The target is the twitching motility protein PilG: MRLQRICLVDDARAMQTLANRVLVQQLGKELVVASNGFEALDVINTTEPDACFIDVDMPELNGLQLVSIIRANPKFEKMPIAMLSSAASIFDHQKGLIAGADRYLTKPFSKDSIEAALKEMEAMYE

The starting design is a 63-residue minibinder: SIRKLSKREVASALMRLAHLVSKKYPDPDKNAPVRRAFYRAMREAGEALDGDRLDEIERRLRA

Co-folded model of the target and the binder:
């Protein structure tokens, strides 16, 4: 399956702008955005994205806890999830795998890193 | 009596409730108490699920 609807869960405007430039303008994907874990559960459940990029360091709800809840829903058990984190969050990489994330990307993000992550997530359907 | 929900049922209920709460309380400046109670329930459910996944990963590492 090719990934067309991509969800970004990140409250940083710079990341939302970068994701729109890369995913929508350059790669022609559909982007749905949530700025916190509360919005993310609503957006993911109602839009059923093909893949998600989820920030670890969200206010009020840790992104790892969000992933754990998403994965408990059978509808999203296999949906590719990439965590977004700073380099200082190395320990969060292992926790991300425990929570059910498939990939882990470190900031700063580039067109190349986002595109590579998307290709790796597309390959998971094989 | 009160039926105890499974971890999966709790997670699914939280996803449905997020939608309903977003519709009823759309203004984030006014919904902080409800949102915080919702986040507490999310964290508790997520922590329980993390424990189950940790046990599974540990079994794979021992194999």
């Amino acid at each position: 399956m090719r990934l067309q609807r991509i969800c970004l869960v990140d409250d940083a405007r710079a990341m939302q702008t970068l994701a729109n430039r890369v995913l929508v303008q350059q790669l022609g994907k559909e982007l749905v955005v949530a700025s916190n874990g509360f919005e993310a559960l609503d957006v993911i459940n109602t839009t059923e994205p093909d893949a998600c990029f989820i920030d670890v360091d969200m206010p009020e709800l840790n992104g790892l806890q969000l992933v754990s809840i998403i994965r408990a829903n059978p509808k999203f058990e296999k949906m590719p999830i990439a965590m977004l984190s700073s380099a200082a969050s190395i320990f969060d990489h292992q926790k991300g795998l425990i929570a059910g994330a498939d990939r882990y990307l470190t900031k700063p993000f580039s067109k190349d890193s986002i595109e590579a992550a998307l290709k790796e997530m597309e390959a998971m359907y094989e | 009596s009160i039926r105890k929900l499974s971890k999966r049922e709790v997670a699914s209920a939280l996803m449905r409730l997020a939608h309903l709460v977003s519709k009823k309380y759309p203004d984030p400046d006014k919904n902080a108490p409800v949102r915080r109670a919702f986040y507490r329930a999310m964290r508790e459910a997520g922590e329980a699920l993390d424990g189950d996944r940790l046990d599974e990963i540990e079994r794979r590492l021992r194999a």

The site on PilG is largely helical, with hydrophobic F38, L41, I69 and F76 alongside polar D42, N45, E60 and Q65. The binder starts out covering it with helices 1 and 2, while helix 3 reaches target I98. Every structure and every change in binding here is a computed prediction, not a measurement.

What happens with the binder swaps M15->F and P33->E? M15, in helix 1, rests against target L41, I44, N45, N73 and F76; P33, in helix 2, makes no lasting contact.

Prediction: The mutant scores above the start and becomes the parent sequence. The binder shifts, and F15 trades target I44 for I69 and I70. The ring probably fills this hydrophobic patch better, though E33 may also contribute.

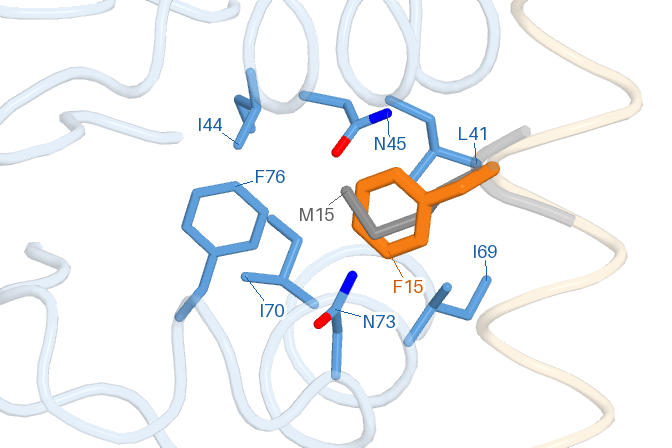
M15->F beside target L41, I69 and F76, with the old side chain gray, the new one orange and target residues blue. These views use one predicted model apiece and draw its polar contacts as dashes; the text follows the consensus of the predictions, so the two can differ.

How about adding hydroxyls through F15->Y and A18->S? F15 occupies that patch, and A18, a helical turn along, touches target F38 and L41.

Prediction: This pair scores far below the parent sequence, with no reliable placement on PilG. Either hydroxyl may be costly to bury among hydrophobic side chains.

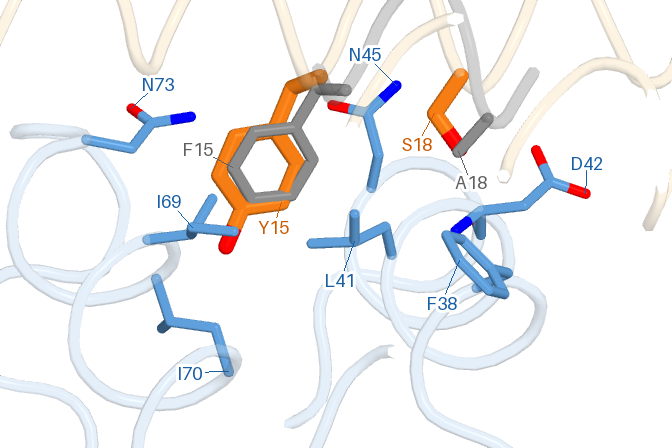
F15->Y and A18->S with target F38, L41 and I69.

What do A18->P and R35->F do? A18 meets target F38 and L41; R35, in helix 2, touches target N36 and F38 and forms a salt bridge with E60.

Prediction: The mutant scores far below the parent sequence, and its position is uncertain. Proline likely disrupts helix 1, and phenylalanine cannot keep the salt bridge.

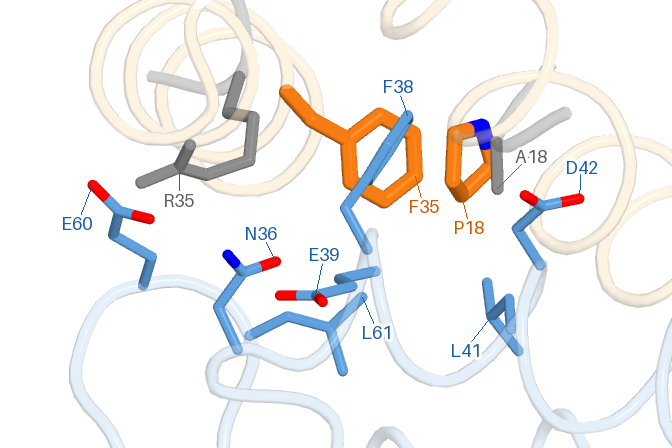
A18->P and R35->F laid onto the parent's pose, near target F38, L41 and E60.

What if H19->R and Y39->K bring in positive charge? H19 hydrogen-bonds to target D42; Y39, in helix 2, lies against target F38, E60 and L61 and hydrogen-bonds to that phenylalanine's backbone.

Prediction: The result scores far below the parent sequence, without a dependable complex. Nearby acidic groups may not compensate for losing the fit of the rings.

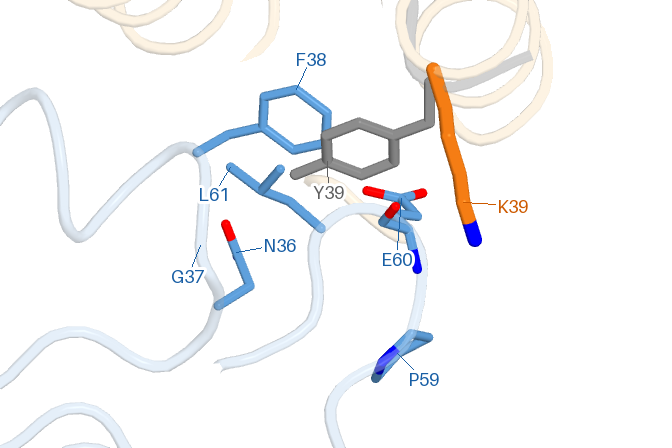
Y39->K near target F38, E60 and L61.

How do F15->L and A18->V fare? Both old residues touch target L41, and both replacements remain hydrophobic.

Prediction: They score far below the parent sequence, and no clear binding arrangement emerges. Shape may matter: leucine lacks a flat ring, and branched valine needs more room than alanine.

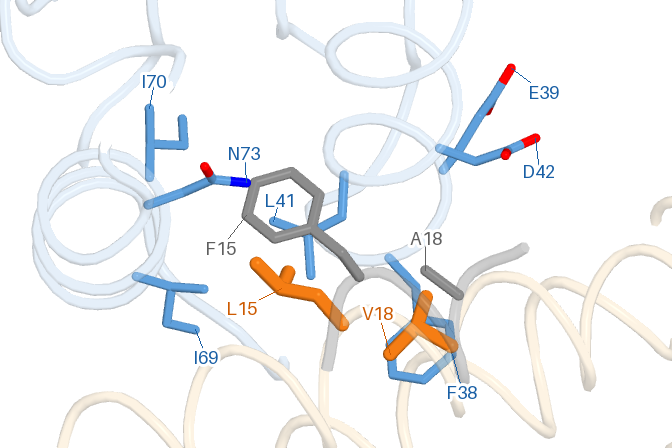
F15->L and A18->V laid onto the parent's pose, near target F38, L41 and I69.

What follows from L14->F and F15->R? These helix 1 neighbors both contact target I69.

Prediction: This mutant scores far below the parent sequence and cannot be placed reliably. Burying arginine's charge is a plausible cause, although F14 could also crowd the interface.

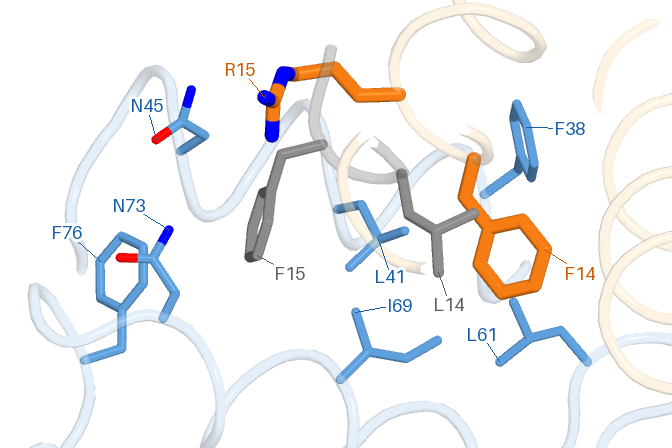
L14->F and F15->R laid onto the parent's pose, near target L41, I69 and F76.

What if side chains shrink, through K7->G and L14->V? In helix 1, K7 only grazes target A72, while L14 leans on target I69.

Prediction: The pair scores below the parent sequence, leaving the contacts uncertain. Both replacements suit helices less well, and valine may fall short of target I69.

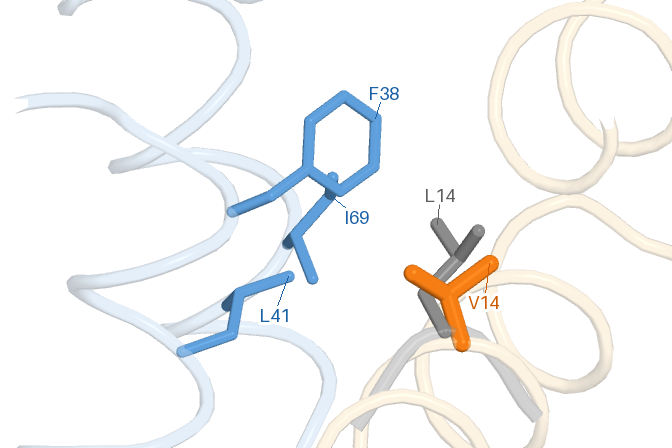
L14->V with target F38, L41 and I69.

And if they grow, through K7->W and A18->W? K7 skims target A72, and A18 sits against target F38 and L41.

Prediction: The mutant scores far below the parent sequence, with no trustworthy pose. Tryptophan probably cannot fit where alanine's methyl group sits.

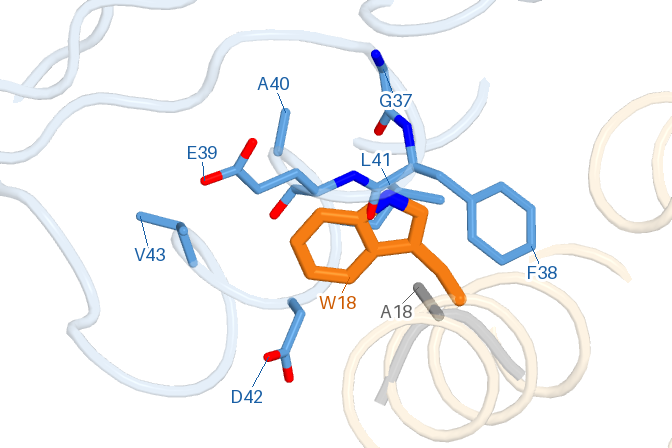
A18->W laid onto the parent's pose, near target F38, L41 and D42.

What comes of N31->D and G46->A? Neither N31, in a loop, nor G46, in helix 2, touches the target consistently.

Prediction: This mutant scores above the parent sequence and replaces it. As the binder shifts, A46 meets target Q65 and I69, and M42 settles against target L41, L61 and I69, though S22 loses a hydrogen bond to target D42. Alanine plausibly adds packing and steadies the helix, but its effect cannot be separated from that of D31.

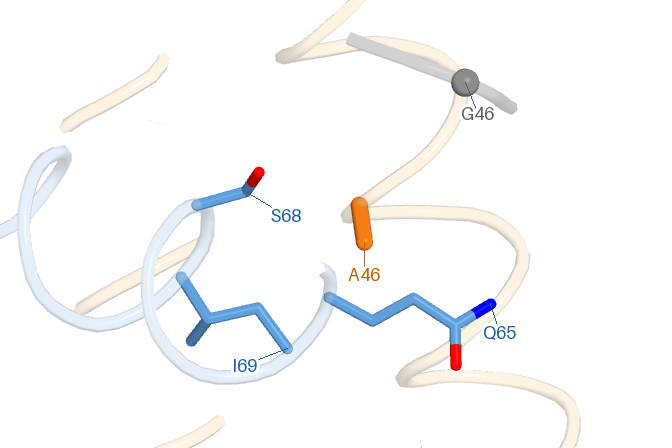
G46->A near target Q65, S68 and I69, with the old binder laid onto the new pose.

Where do F15->V and D50->I lead? F15 spans the hydrophobic patch; loop residue D50 hydrogen-bonds to target S68 and touches target I98.

Prediction: Together they score far below the parent sequence. In a shifted pose, V15 retains only target L41 and N45, and I50 meets target Q65 instead of its predecessor's partners. Valine seems too short for the patch, and the lost hydrogen bond may add to the cost.

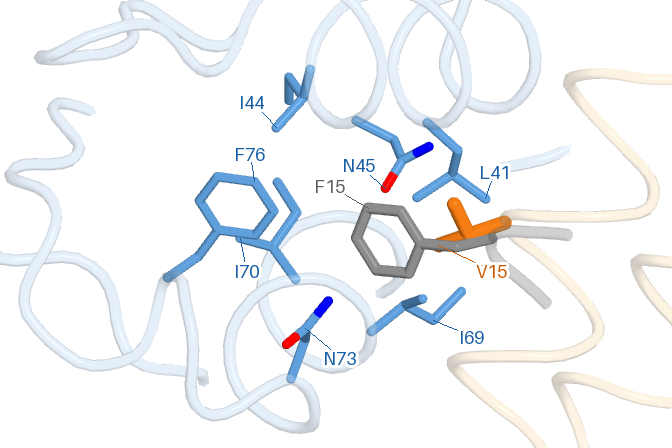
F15->V with target L41, N45, I69 and F76.

What about introducing charges with V21->E and A46->K? V21, in helix 1, touches target F38, while A46 faces target Q65 and I69.

Prediction: The mutant scores far below the parent sequence, its placement unresolved. Long, charged side chains probably fit poorly at these small hydrophobic contacts.

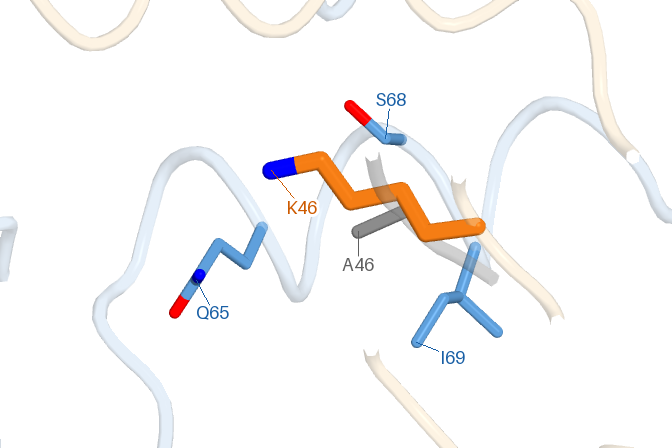
A46->K laid onto the parent's pose, near target Q65, S68 and I69.

How does A18->L combine with R35->F? A18 now touches target L41, and R35 touches target F38.

Prediction: The combination scores far below the parent sequence and yields no convincing complex. Leucine may overfill a tight space, though losing the arginine could matter too.

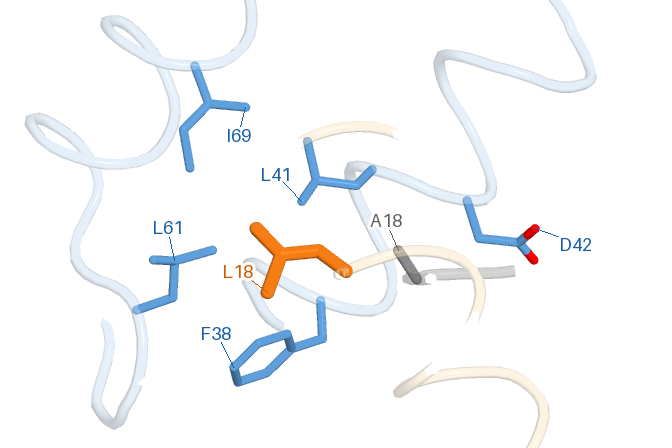
A18->L with target F38, L41 and D42.

What is the effect of D50->F and I57->M? D50 contacts target S68 and I98; I57, in helix 3, just brushes target L97 and I98.

Prediction: This mutant scores below the parent sequence. Neither new residue holds a contact, and the binder shifts, rearranging its packing around target F38. Losing the hydrogen bond to target S68 may contribute.

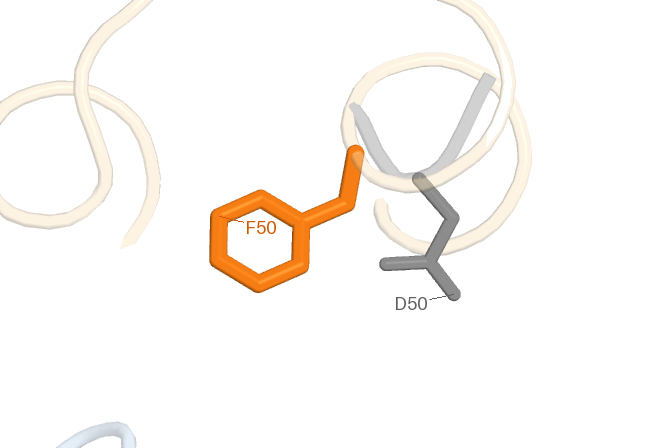
D50->F with the old binder laid onto the new pose and no target residue close enough to draw.

What do R35->D and L54->Y bring? R35 lies against target F38, and L54, in helix 3, lightly touches target I98.

Prediction: They score far below the parent sequence, with no dependable pose to inspect. Aspartate may be repelled by nearby acidic residues such as target E60.

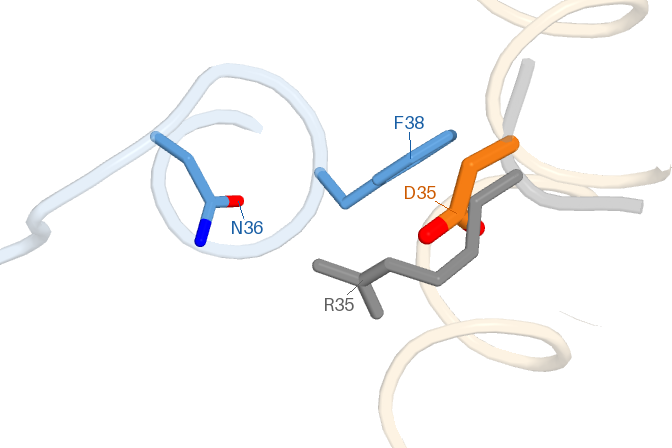
R35->D near target N36 and F38.

What happens with S12->D and V34->K? S12, in helix 1, and V34, in helix 2, have no persistent target contacts.

Prediction: The mutant scores far above the parent sequence, and both swaps carry forward. Neither new residue holds on to PilG, but the binder shifts: A11 meets target I69, S22 hydrogen-bonds to target D42, and R43 reaches target F38. Meanwhile, binder A18, V21 and R35 lose packing. The contacts do not readily explain the gain, which may be indirect.

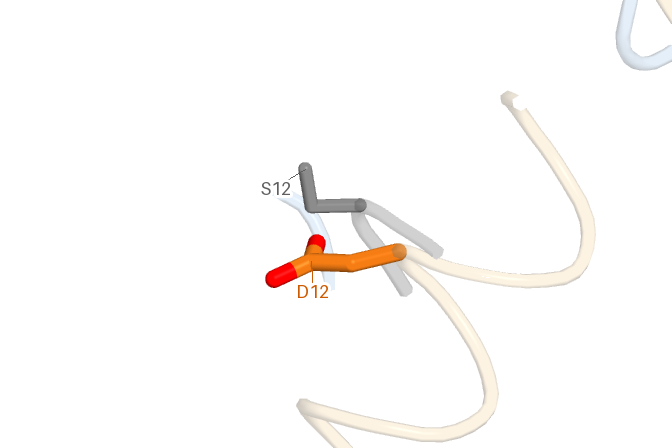
S12->D, with no target residue close enough to draw.

How does F15->Y fare alongside A18->N? F15 still fills its patch, while A18 now only grazes target F38, L41 and D42.

Prediction: The pair scores far below the parent sequence, and its binding arrangement is unclear. Even with such light contact, position 18 may lack room for asparagine, and tyrosine's hydroxyl may carry its own cost.

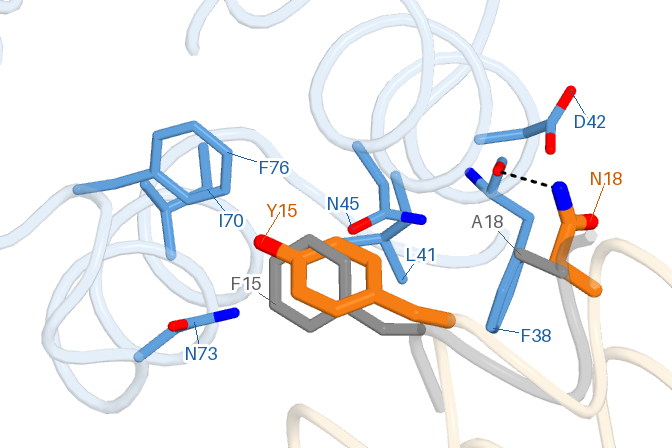
F15->Y and A18->N with target F38, L41, D42 and F76.

What if a hydroxyl changes places, through F15->Y and Y39->F? F15 touches target L41, N45, I69, I70, N73 and F76, and Y39 touches target F38.

Prediction: This mutant scores below the parent sequence. Y15 loses target I69 and I70, while F39 stays against target F38, making position 15 the likelier cause. The larger drops when Y15 accompanies S18 or N18 suggest that those swaps do harm of their own.

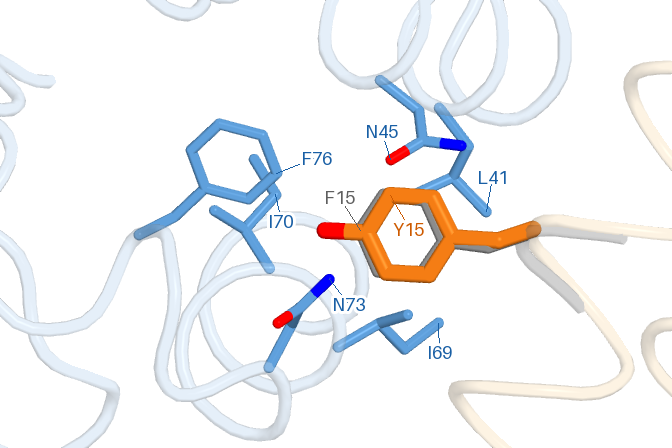
F15->Y with target L41, I69, I70 and F76.

The best design overall carries S12->D, M15->F, N31->D, P33->E, V34->K and G46->A, and in predicted binding it scores far above the start: SIRKLSKREVADALFRLAHLVSKKYPDPDKDAEKRRAFYRAMREAAEALDGDRLDEIERRLRA

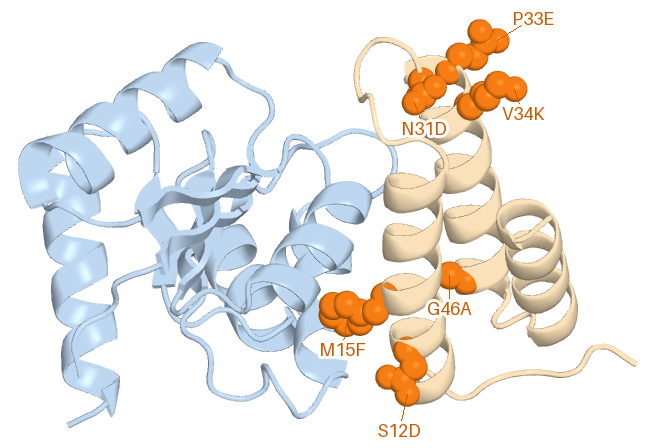
The whole final complex, with the target pale blue, the binder pale orange and side chains that differ from the start as orange spheres.

Against PilG, the predictions favor a binder whose helix 1 places phenylalanine at position 15 among target L41, I69, I70 and F76. Around it, A11 and L14 cover target I69, R8 meets target P74, and polar H19 and S22 hydrogen-bond to target D42. From helix 2, aromatic Y39 and long M42 and R43 lie against target F38, with R43 also forming a salt bridge to target E60.

Because the swaps come in pairs, individual preferences remain inferences. The predictions favor small alanines at binder positions 18 and 46, and charged D12 and K34 together outside the contacts. They argue against smaller, hydroxyl-bearing or charged replacements for F15, against bulk, polarity or proline at 18, and against hydrophobic replacements for R35 or D50.